# Shaping a nanobody against a PadR family regulator

The target is a PadR family transcriptional regulator from an Acidobacteriota bacterium.

Target sequence: MARSLLTDFELMILLATLRVGEGAYGVAIAREIERTGGRRVVLGAVYTALDRLERNGLVTSTVGEPTAERGGRAKRIFEVTPVGVRAVRSTQNALVSLWTGLPELKGAPS

Starting nanobody, numbered sequentially rather than by an antibody scheme: DVQLVESGGGLVQPGGSLRLSCAASESVFRSNAMAWYRQGPGEQRELVAVINSYGIIDYADSVKGRFTISRDNAKNMVYLLMSNLRPEDTAVYYCNRLPRGPWGQGTQVTVSS

Computed backbone of the complex, before any changes:
Amino acid sequence: MARSLLTDFELMILLATLRVGEGAYGVAIAREIERTGGRRVVLGAVYTALDRLERNGLVTSTVGEPTAERGGRAKRIFEVTPVGVRAVRSTQNALVSLWTGLPELKGAPS
Amino acid sequence: DVQLVESGGGLVQPGGSLRLSCAASESVFRSNAMAWYRQGPGEQRELVAVINSYGIIDYADSVKGRFTISRDNAKNMVYLLMSNLRPEDTAVYYCNRLPRGPWGQGTQVTVSS
Repeated sequence: MARSLLTDFELMILLATLRVGEGAYGVAIAREIERTGGRRVVLGAVYTALDRLERNGLVTSTVGEPTAERGGRAKRIFEVTPVGVRAVRSTQNALVSLWTGLPELKGAPS
Repeated sequence: DVQLVESGGGLVQPGGSLRLSCAASESVFRSNAMAWYRQGPGEQRELVAVINSYGIIDYADSVKGRFTISRDNAKNMVYLLMSNLRPEDTAVYYCNRLPRGPWGQGTQVTVSS
């Protein structure tokens, strides 16, 4: 019955994954969060969150081809699922509802 | 090793109802999505329903409005309530922990007049 909202970090990871698009791997996702959100990101934390999101069906991953430049290890490539998109929208809607109509927030820049 | 055991299958007439159960050996439901899949004769295994730890539920289009997935975390159980059953719902039904298992042995559901 009760539905949990995404944490701020989970929301940022899903949004960054969507913004990166095709071929989204952990480093690219982390860089996108730092570039657009201004928040420093530990790569290990990104992968921990992505694993939890995958266990819950919000992202899927596949293994890309290994390259010698990356020590021969394959990259995990992430995609946001339709369930993940719905979770993002649900969290955004909840936040907007709480945001709306607060005089203390009037005139704030975007 | 986590074990999943499905039960509740059987023979039912079209329009009938069944409730499938999936028992887990440990409390793995709280951190993972759980899903029901089915495999009909000569067909590939297809996703039927999923419920995750965020409380998000999704269904295959072919079963929307007829099937209901639920879970009881205290009992380590996942359920699939199947209503208004049709012959095309005939399949072995499997419970699975996302993303990669394990799989149970399955329970047969047969819908025929």

Every structure and outcome here is a computed prediction, not a measurement.

## The binding loops and the target's helices

Mutant 1 combines Y54W, I56K and P99Y. In the binder's CDR2 loop, Tyr54 hydrogen-bonds to target Ser4 and Glu10 and lies against Leu6, Asn56 and Leu58, while Ile56 rests on target Val83 and Ala87. In CDR3, Pro99 meets target Glu54 and Arg55. True or false: these substitutions boost predicted affinity.

Result: False; predicted affinity drops sharply. The binder has no reliable placement. Putting a charge on a nonpolar patch or losing tyrosine's hydroxyl could be responsible, but the effects cannot be separated.

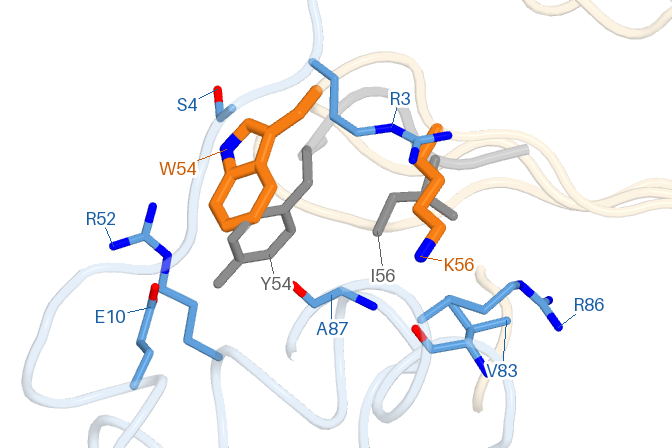
Y54W and I56K, overlaid on the earlier pose near target Glu10 and Val83, with old side chains gray, new ones orange and target residues blue. These views use one predicted model apiece and draw its polar contacts as dashes; the description keeps to bonds found in a majority of the models.

Mutant 2 makes S31G, A33T and I56V in the starting design. Binder Ser31 and Ala33, in CDR1, hold target Arg55 and Asn56 largely through backbone hydrogen bonds, and Ile56 covers target Val83 and Ala87. Is this bad news for modelled binding?

Result: Yes, predicted binding suffers badly. With no dependable pose, contacts cannot explain why. Flexible glycine or branched threonine may unsettle a loop that binds through its backbone.

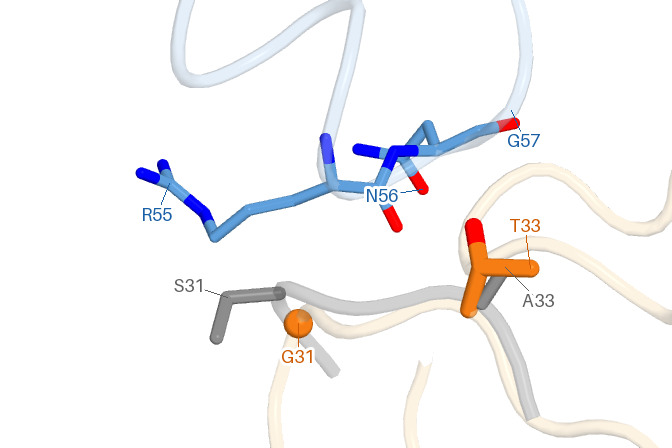
S31G and A33T, overlaid on the earlier pose beside target Arg55, Asn56 and Gly57.

Mutant 3 pairs S31D with I56M. Binder Ser31 bonds to target Arg55 and Asn56 through its backbone, and Ile56 touches target Val83 and Ala87. Which tag fits: better, worse or tie?

Result: Better, by prediction, and this becomes the best design so far. Asp31 keeps the backbone bonds and adds a salt bridge to target Arg52, while Met56 extends its reach to target Arg86. Binder Ala33 gains a bond to target Asn56, though binder Arg100 loses its salt bridge to target Glu54. Charge pairing, a longer nonpolar side chain or both may help.

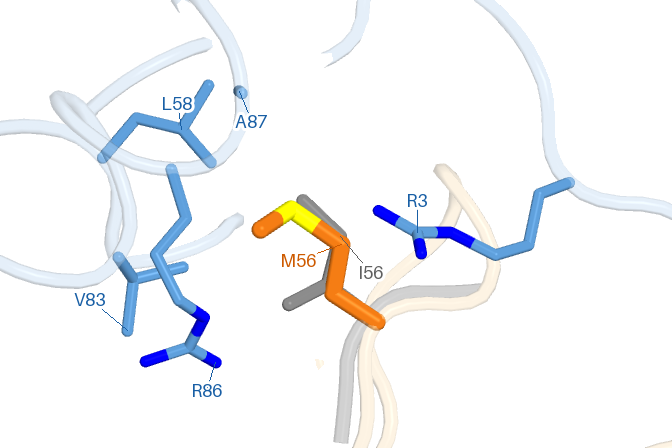
I56M beside target Val83, Arg86 and Ala87.

Mutant 4 adds D31E and Y54V to that design. Binder Asp31 pairs with target Arg52, and Tyr54 sits against target Leu6 and Leu58, hydrogen-bonding to Ser4, Glu10 and Arg52. Do these substitutions do anything to predicted binding?

Result: Yes, they are predicted to weaken it greatly. Glu31 only grazes target Arg55 and Asn56, and Val54 finds no lasting partner. Valine is probably too short to stand in for the ring, though the lost salt bridge may also matter.

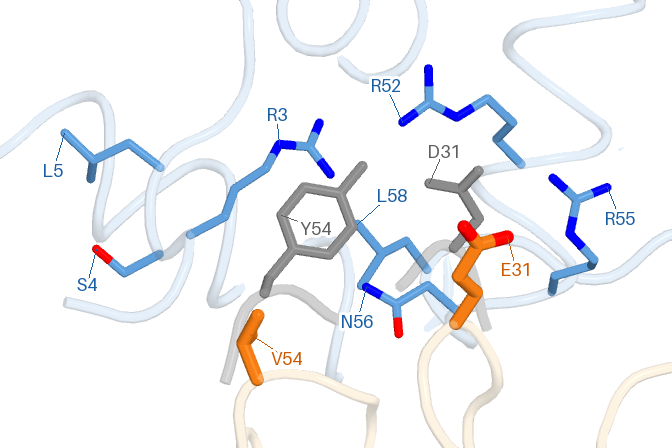
Y54V and D31E, with target Ser4, Arg52, Arg55, Asn56 and Leu58.

Mutant 5 carries S53Y alone. Binder Ser53 hydrogen-bonds to target Asn56 through both backbone and side chain. Is the variant modelled as a weaker or stronger partner?

Result: Weaker, the prediction suggests. Tyr53 keeps only the backbone bond. Binder Asp31 and Ala33 lose their backbone bonds to target Arg55, although binder Asn32 gains a hydrogen bond to it. The ring likely carries its hydroxyl too far out and disturbs the neighboring loop.

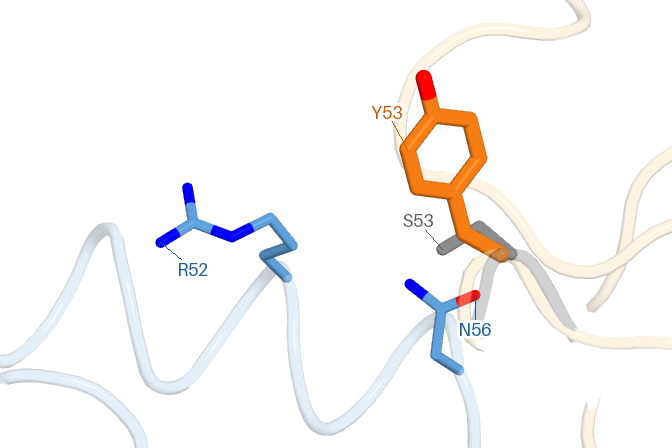
S53Y near target Arg52 and Asn56.

## CDR2 and the helix bearing target Arg86

Mutant 6 brings M56Y, D58E and P99K. Binder Met56 lies across target Val83, Arg86 and Ala87, Asp58 forms a salt bridge with target Arg86, and Pro99 leans on target Arg55. What does this set do to the interaction?

Result: It tightens the predicted interaction, and all three substitutions are carried forward. Tyr56 keeps methionine's partners and adds target Arg3. Glu58 retains the salt bridge and also touches target Val83, while Lys99 makes no consistent contact. Binder Asn32 gains a hydrogen bond to target Arg55. Fuller coverage of the helix is a plausible cause, but no single substitution can take the credit.

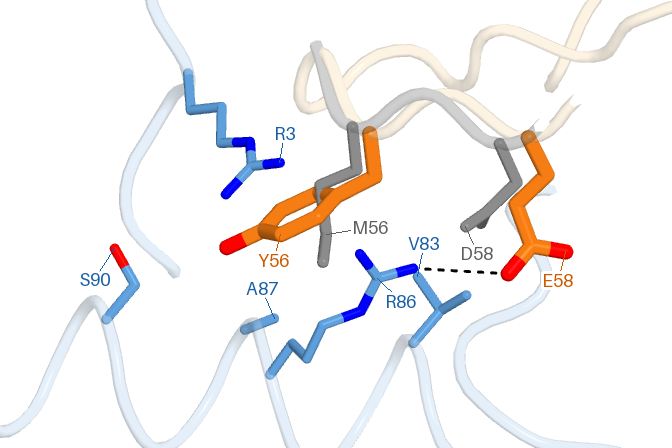
M56Y and D58E beside target Arg3, Val83, Arg86 and Ala87.

Mutant 7 combines N32D, S53T and Y56K. Binder Asn32 hydrogen-bonds to target Arg55, Ser53 bonds to target Asn56, and Tyr56 spans target Arg3, Val83, Arg86 and Ala87. True or false: the trio raises computed affinity.

Result: False; computed affinity falls steeply. No trustworthy arrangement of the complex emerges. Lysine may be repelled by the target's nearby arginines, though either of the other substitutions could contribute.

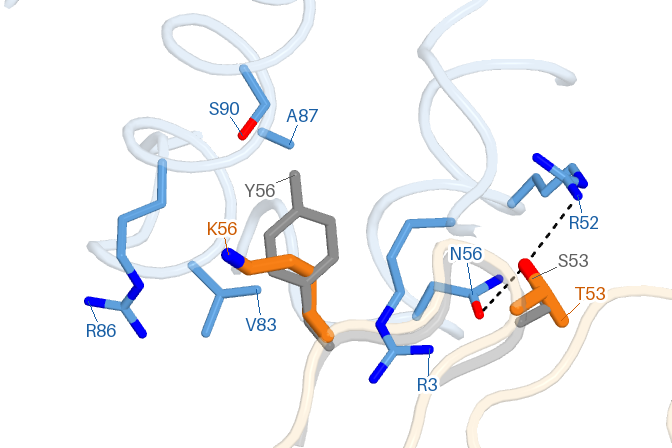
Y56K and S53T, with target Arg3, Asn56, Val83 and Arg86.

Mutant 8 pairs N32Q with Y56E. Binder Asn32 rests against target Arg55 and bonds to it, while Tyr56 lies between target Arg3 and the Arg86 helix. Is this bad news for predicted binding?

Result: Yes, modelled binding suffers. Gln32 bonds to the backbone of target Arg55. Glu56 forms salt bridges with target Arg3 and Arg86 but no longer lies against Arg86 or Ala87. Matching charges may not repay the loss of a broad ring, although Gln32's share is unknown.

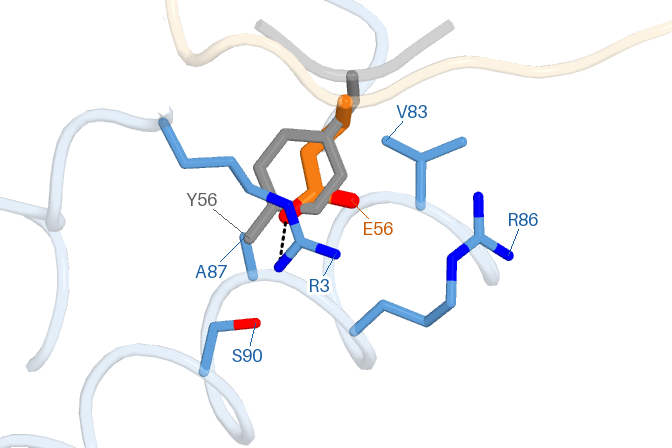
Y56E among target Arg3, Val83, Arg86 and Ala87.

## The rim of the interface

Mutant 9 makes one CDR3 substitution, R100G. Binder Arg100 began paired with target Glu54 but has no persistent partner in the best design so far. Better, worse or tie?

Result: Better, as computed, so Gly100 is kept. It has no regular contact with the target either, so contacts do not explain the gain. Shedding a positive charge may suit this arginine-rich site, or the loop may settle more easily.

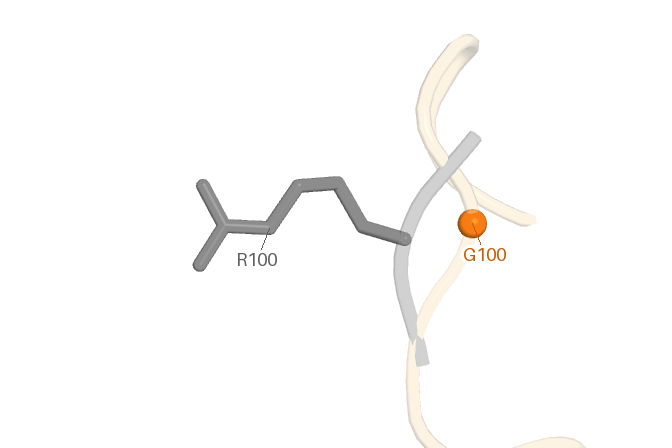
R100G, with no target residue close enough to be drawn.

Mutant 10 is G55W. Binder Gly55 sits between two CDR2 tyrosines and just brushes target Arg3. Does the substitution affect modelled binding at all?

Result: Yes, it weakens predicted binding. Trp55 settles against target Met1, while binder framework residue Arg71 loses its own contact there. The ring may merely trade one contact for another, and the loop may need glycine's backbone freedom.

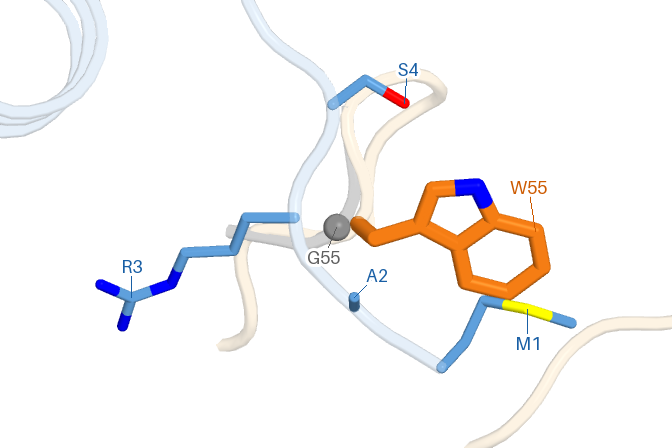
G55W beside target Met1, Ala2, Arg3 and Ser4.

## Hydrogen bonds around target Asn56

Mutant 11 combines D31Y and A33S. Binder Asp31 now makes only a backbone bond to target Asn56. Binder Ala33 nestles against that same residue, and its backbone bonds to both target Arg55 and Asn56. Should we expect a weaker or stronger partner?

Result: Much weaker, according to the prediction. The binder cannot be placed with any certainty. Added bulk or polarity might disrupt CDR1's close backbone approach, but there are no contacts to confirm it.

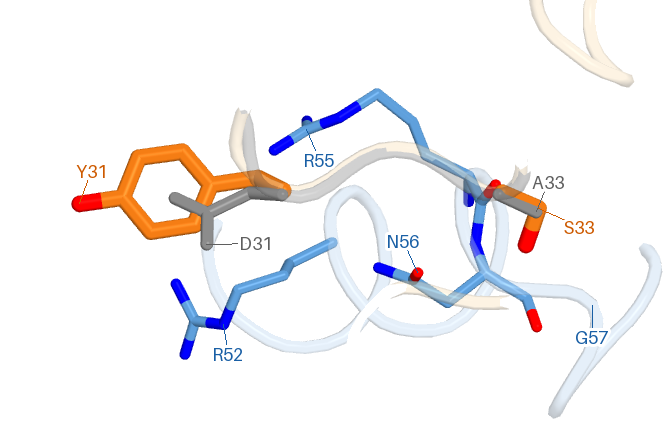
D31Y and A33S, overlaid on the earlier pose near target Arg52, Arg55 and Asn56.

Mutant 12 makes S53N and Y54F. The side chain of binder Ser53 hydrogen-bonds to target Asn56, and that of binder Tyr54 to target Glu10. What happens to the interaction?

Result: The modelled interaction loosens. Both positions keep their backbone bonds, and Phe54 preserves the ring's packing, but both side-chain hydrogen bonds disappear. At least one of the two hydroxyls therefore seems to matter.

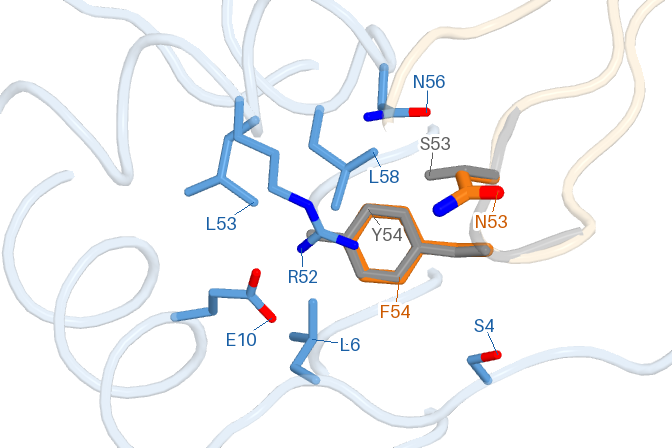
Y54F and S53N, with target Leu6, Glu10, Asn56 and Leu58.

## CDR2 between the target's N-terminus and helices

Mutant 13 is Y56F. Binder Tyr56 contacts target Arg3, Val83, Arg86 and Ala87. True or false: removing its hydroxyl boosts predicted affinity.

Result: False; predicted affinity stays about level, and Tyr56 remains. Phe56 holds the same partners and adds target Ser90, while binder Tyr54 gains a hydrogen bond to target Arg52. The ring, more than its hydroxyl, appears to do the work at binder position 56.

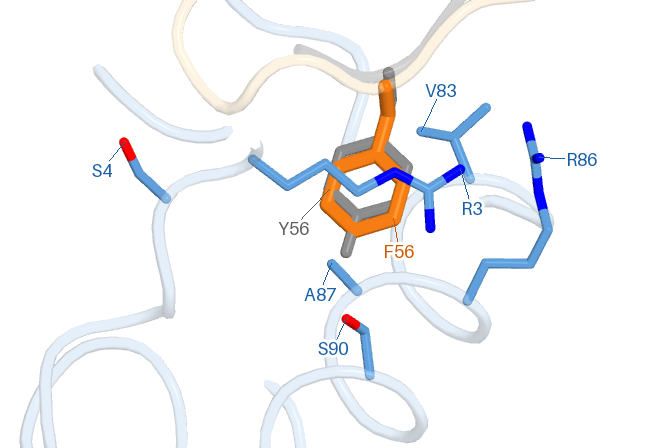
Y56F beside target Arg3, Val83, Arg86, Ala87 and Ser90.

Mutant 14 pairs G55I with Y56Q. Binder Gly55 skims target Arg3, and Tyr56 covers both that arginine and the Arg86 helix. Is the pair bad news for computed binding?

Result: Yes, predicted binding declines. Ile55 makes only glancing contact with target Ala2 and Arg3. Gln56 bonds to the backbone of target Val83 but gives up target Arg3 and Arg86. Binder Asn32 loses its bond to target Arg55, and binder Arg71 leaves target Met1. Losing the ring, stiffening the loop or both could account for this.

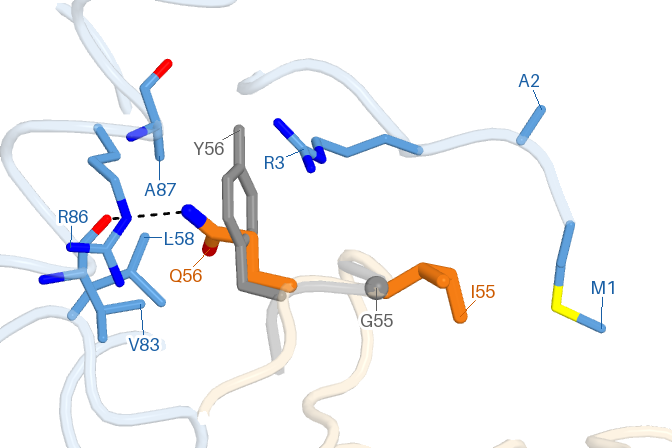
Y56Q and G55I near target Ala2, Arg3, Val83 and Ala87.

Mutant 15 combines D31E, G55S and Y56S. Binder Asp31 bonds through its backbone to target Asn56, Gly55 lies near target Arg3, and Tyr56 spans target Arg3, Val83, Arg86 and Ala87. Would you tag it better, worse or tie?

Result: Worse, by a wide predicted margin. Glu31 gains a salt bridge to target Arg55, and Ser55 replaces binder Arg71 against target Met1, but Ser56 scarcely reaches target Val83. Uncovering the helix plausibly outweighs the new charge pair, though that change is not isolated.

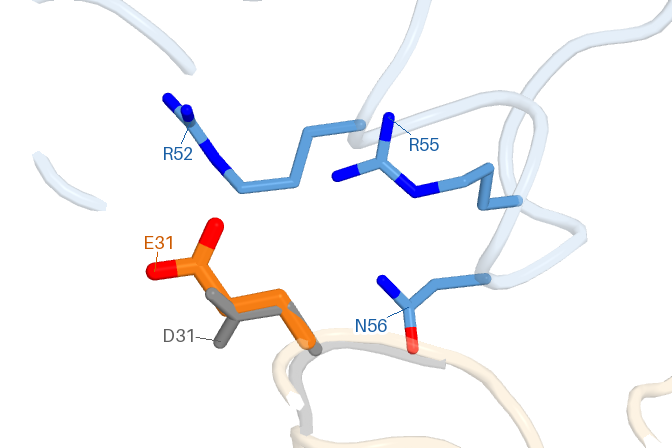
D31E beside target Arg52, Arg55 and Asn56.

Mutant 16 is S53G. Binder Ser53 holds target Asn56 with both its backbone and its hydroxyl. Does removing the side chain do anything to predicted binding?

Result: Yes, it weakens binding in the model. Gly53 retains only the backbone bond, and binder Asn32 now touches target Arg55 without hydrogen-bonding. Tyrosine, asparagine and glycine all forfeit the same side-chain bond, suggesting that serine has the reach this spot needs.

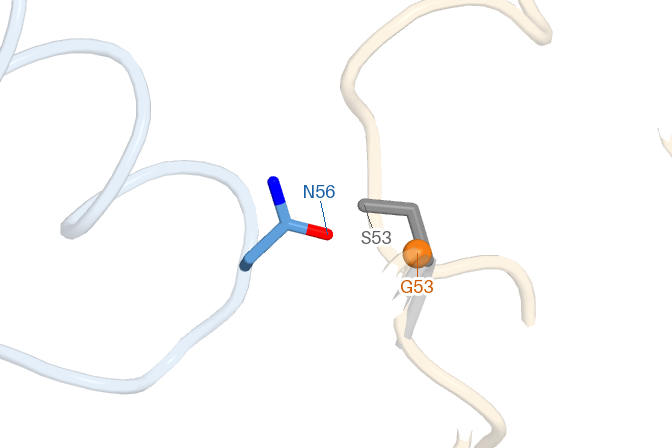
S53G next to target Asn56.

Mutant 17 makes Y54S and Y56D. Binder Tyr54 lies among target Leu6, Glu10, Asn56 and Leu58, while Tyr56 covers target Arg3 and the Arg86 helix. Is this predicted to be a weaker or stronger partner?

Result: Far weaker, it appears from the prediction. No convincing pose remains. Two small polar residues probably cannot replace the surface that the two rings bury.

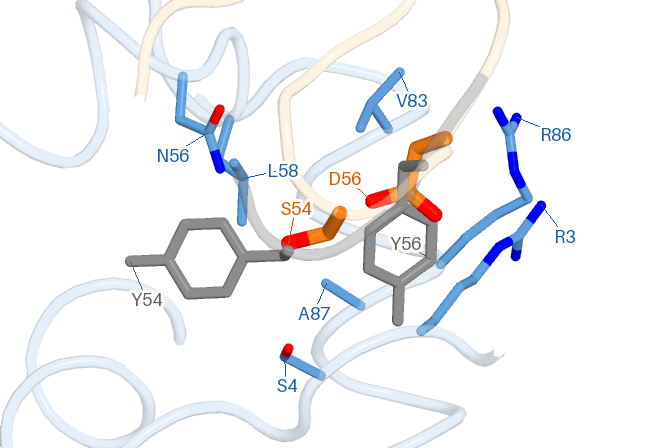
Y54S and Y56D, with target Ser4, Leu58, Val83 and Arg86.

Mutant 18 combines N52R, Y56R and E58S. Binder Asn52 bonds to the backbone of target Asn56, Tyr56 lies against target Arg3, Val83, Arg86 and Ala87, and Glu58 pairs with target Arg86. What do these substitutions do to the interaction?

Result: They loosen the predicted interaction drastically, leaving the binder's position unresolved. Adding two positive charges and removing a negative one likely sets CDR2 against the target's arginines, though crowding could also contribute.

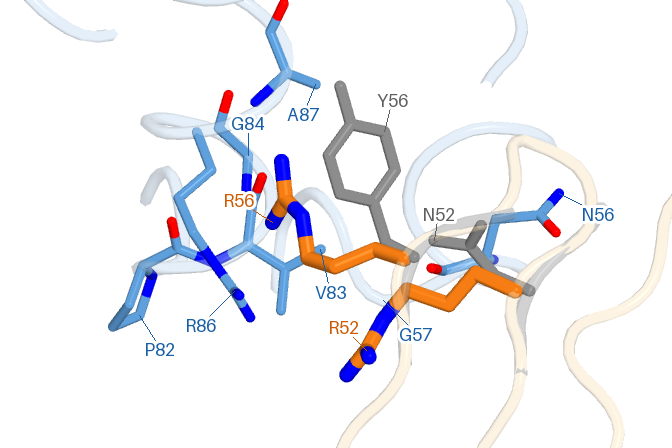
Y56R and N52R, overlaid on the earlier pose near target Asn56, Val83 and Arg86.

## The whole interface

The best design overall is mutant 9, carrying S31D, I56Y, D58E, P99K and R100G. It is predicted to bind far better than the start, with a confidently modelled interface.

Final sequence: DVQLVESGGGLVQPGGSLRLSCAASESVFRDNAMAWYRQGPGEQRELVAVINSYGYIEYADSVKGRFTISRDNAKNMVYLLMSNLRPEDTAVYYCNRLKGGPWGQGTQVTVSS

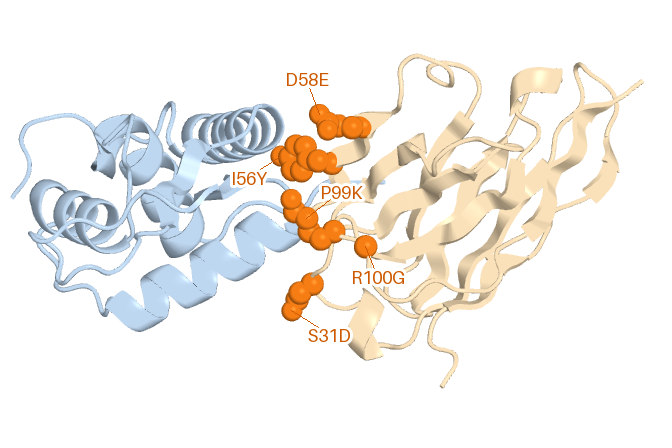
The final complex, with the target pale blue, the binder pale orange and side chains that differ from the start as orange spheres.

The predictions favor a binder built around two aromatic residues in CDR2. Position 54 suits tyrosine, whose ring meets target Leu6 and Leu58 while its hydroxyl reaches target Glu10. Position 56 takes tyrosine or phenylalanine to cover target Arg3, Val83, Arg86 and Ala87. Glycine is preferred between them, and an acidic residue at binder position 58 pairs with target Arg86.

Around target Arg55 and Asn56, the favored designs keep compact residues that support close hydrogen bonding: binder Asp31, Asn32, Ala33, Asn52 and especially Ser53. CDR3 makes no steady contact in the final model, and glycine fares better than arginine at position 100.

The predictions argue against replacing Ser53 or adding bulk at binder position 55. With less certainty, because those substitutions came in groups, they also disfavor larger CDR1 side chains, positive charge in CDR2, and trading either aromatic ring for a small or charged residue, even one that forms new salt bridges.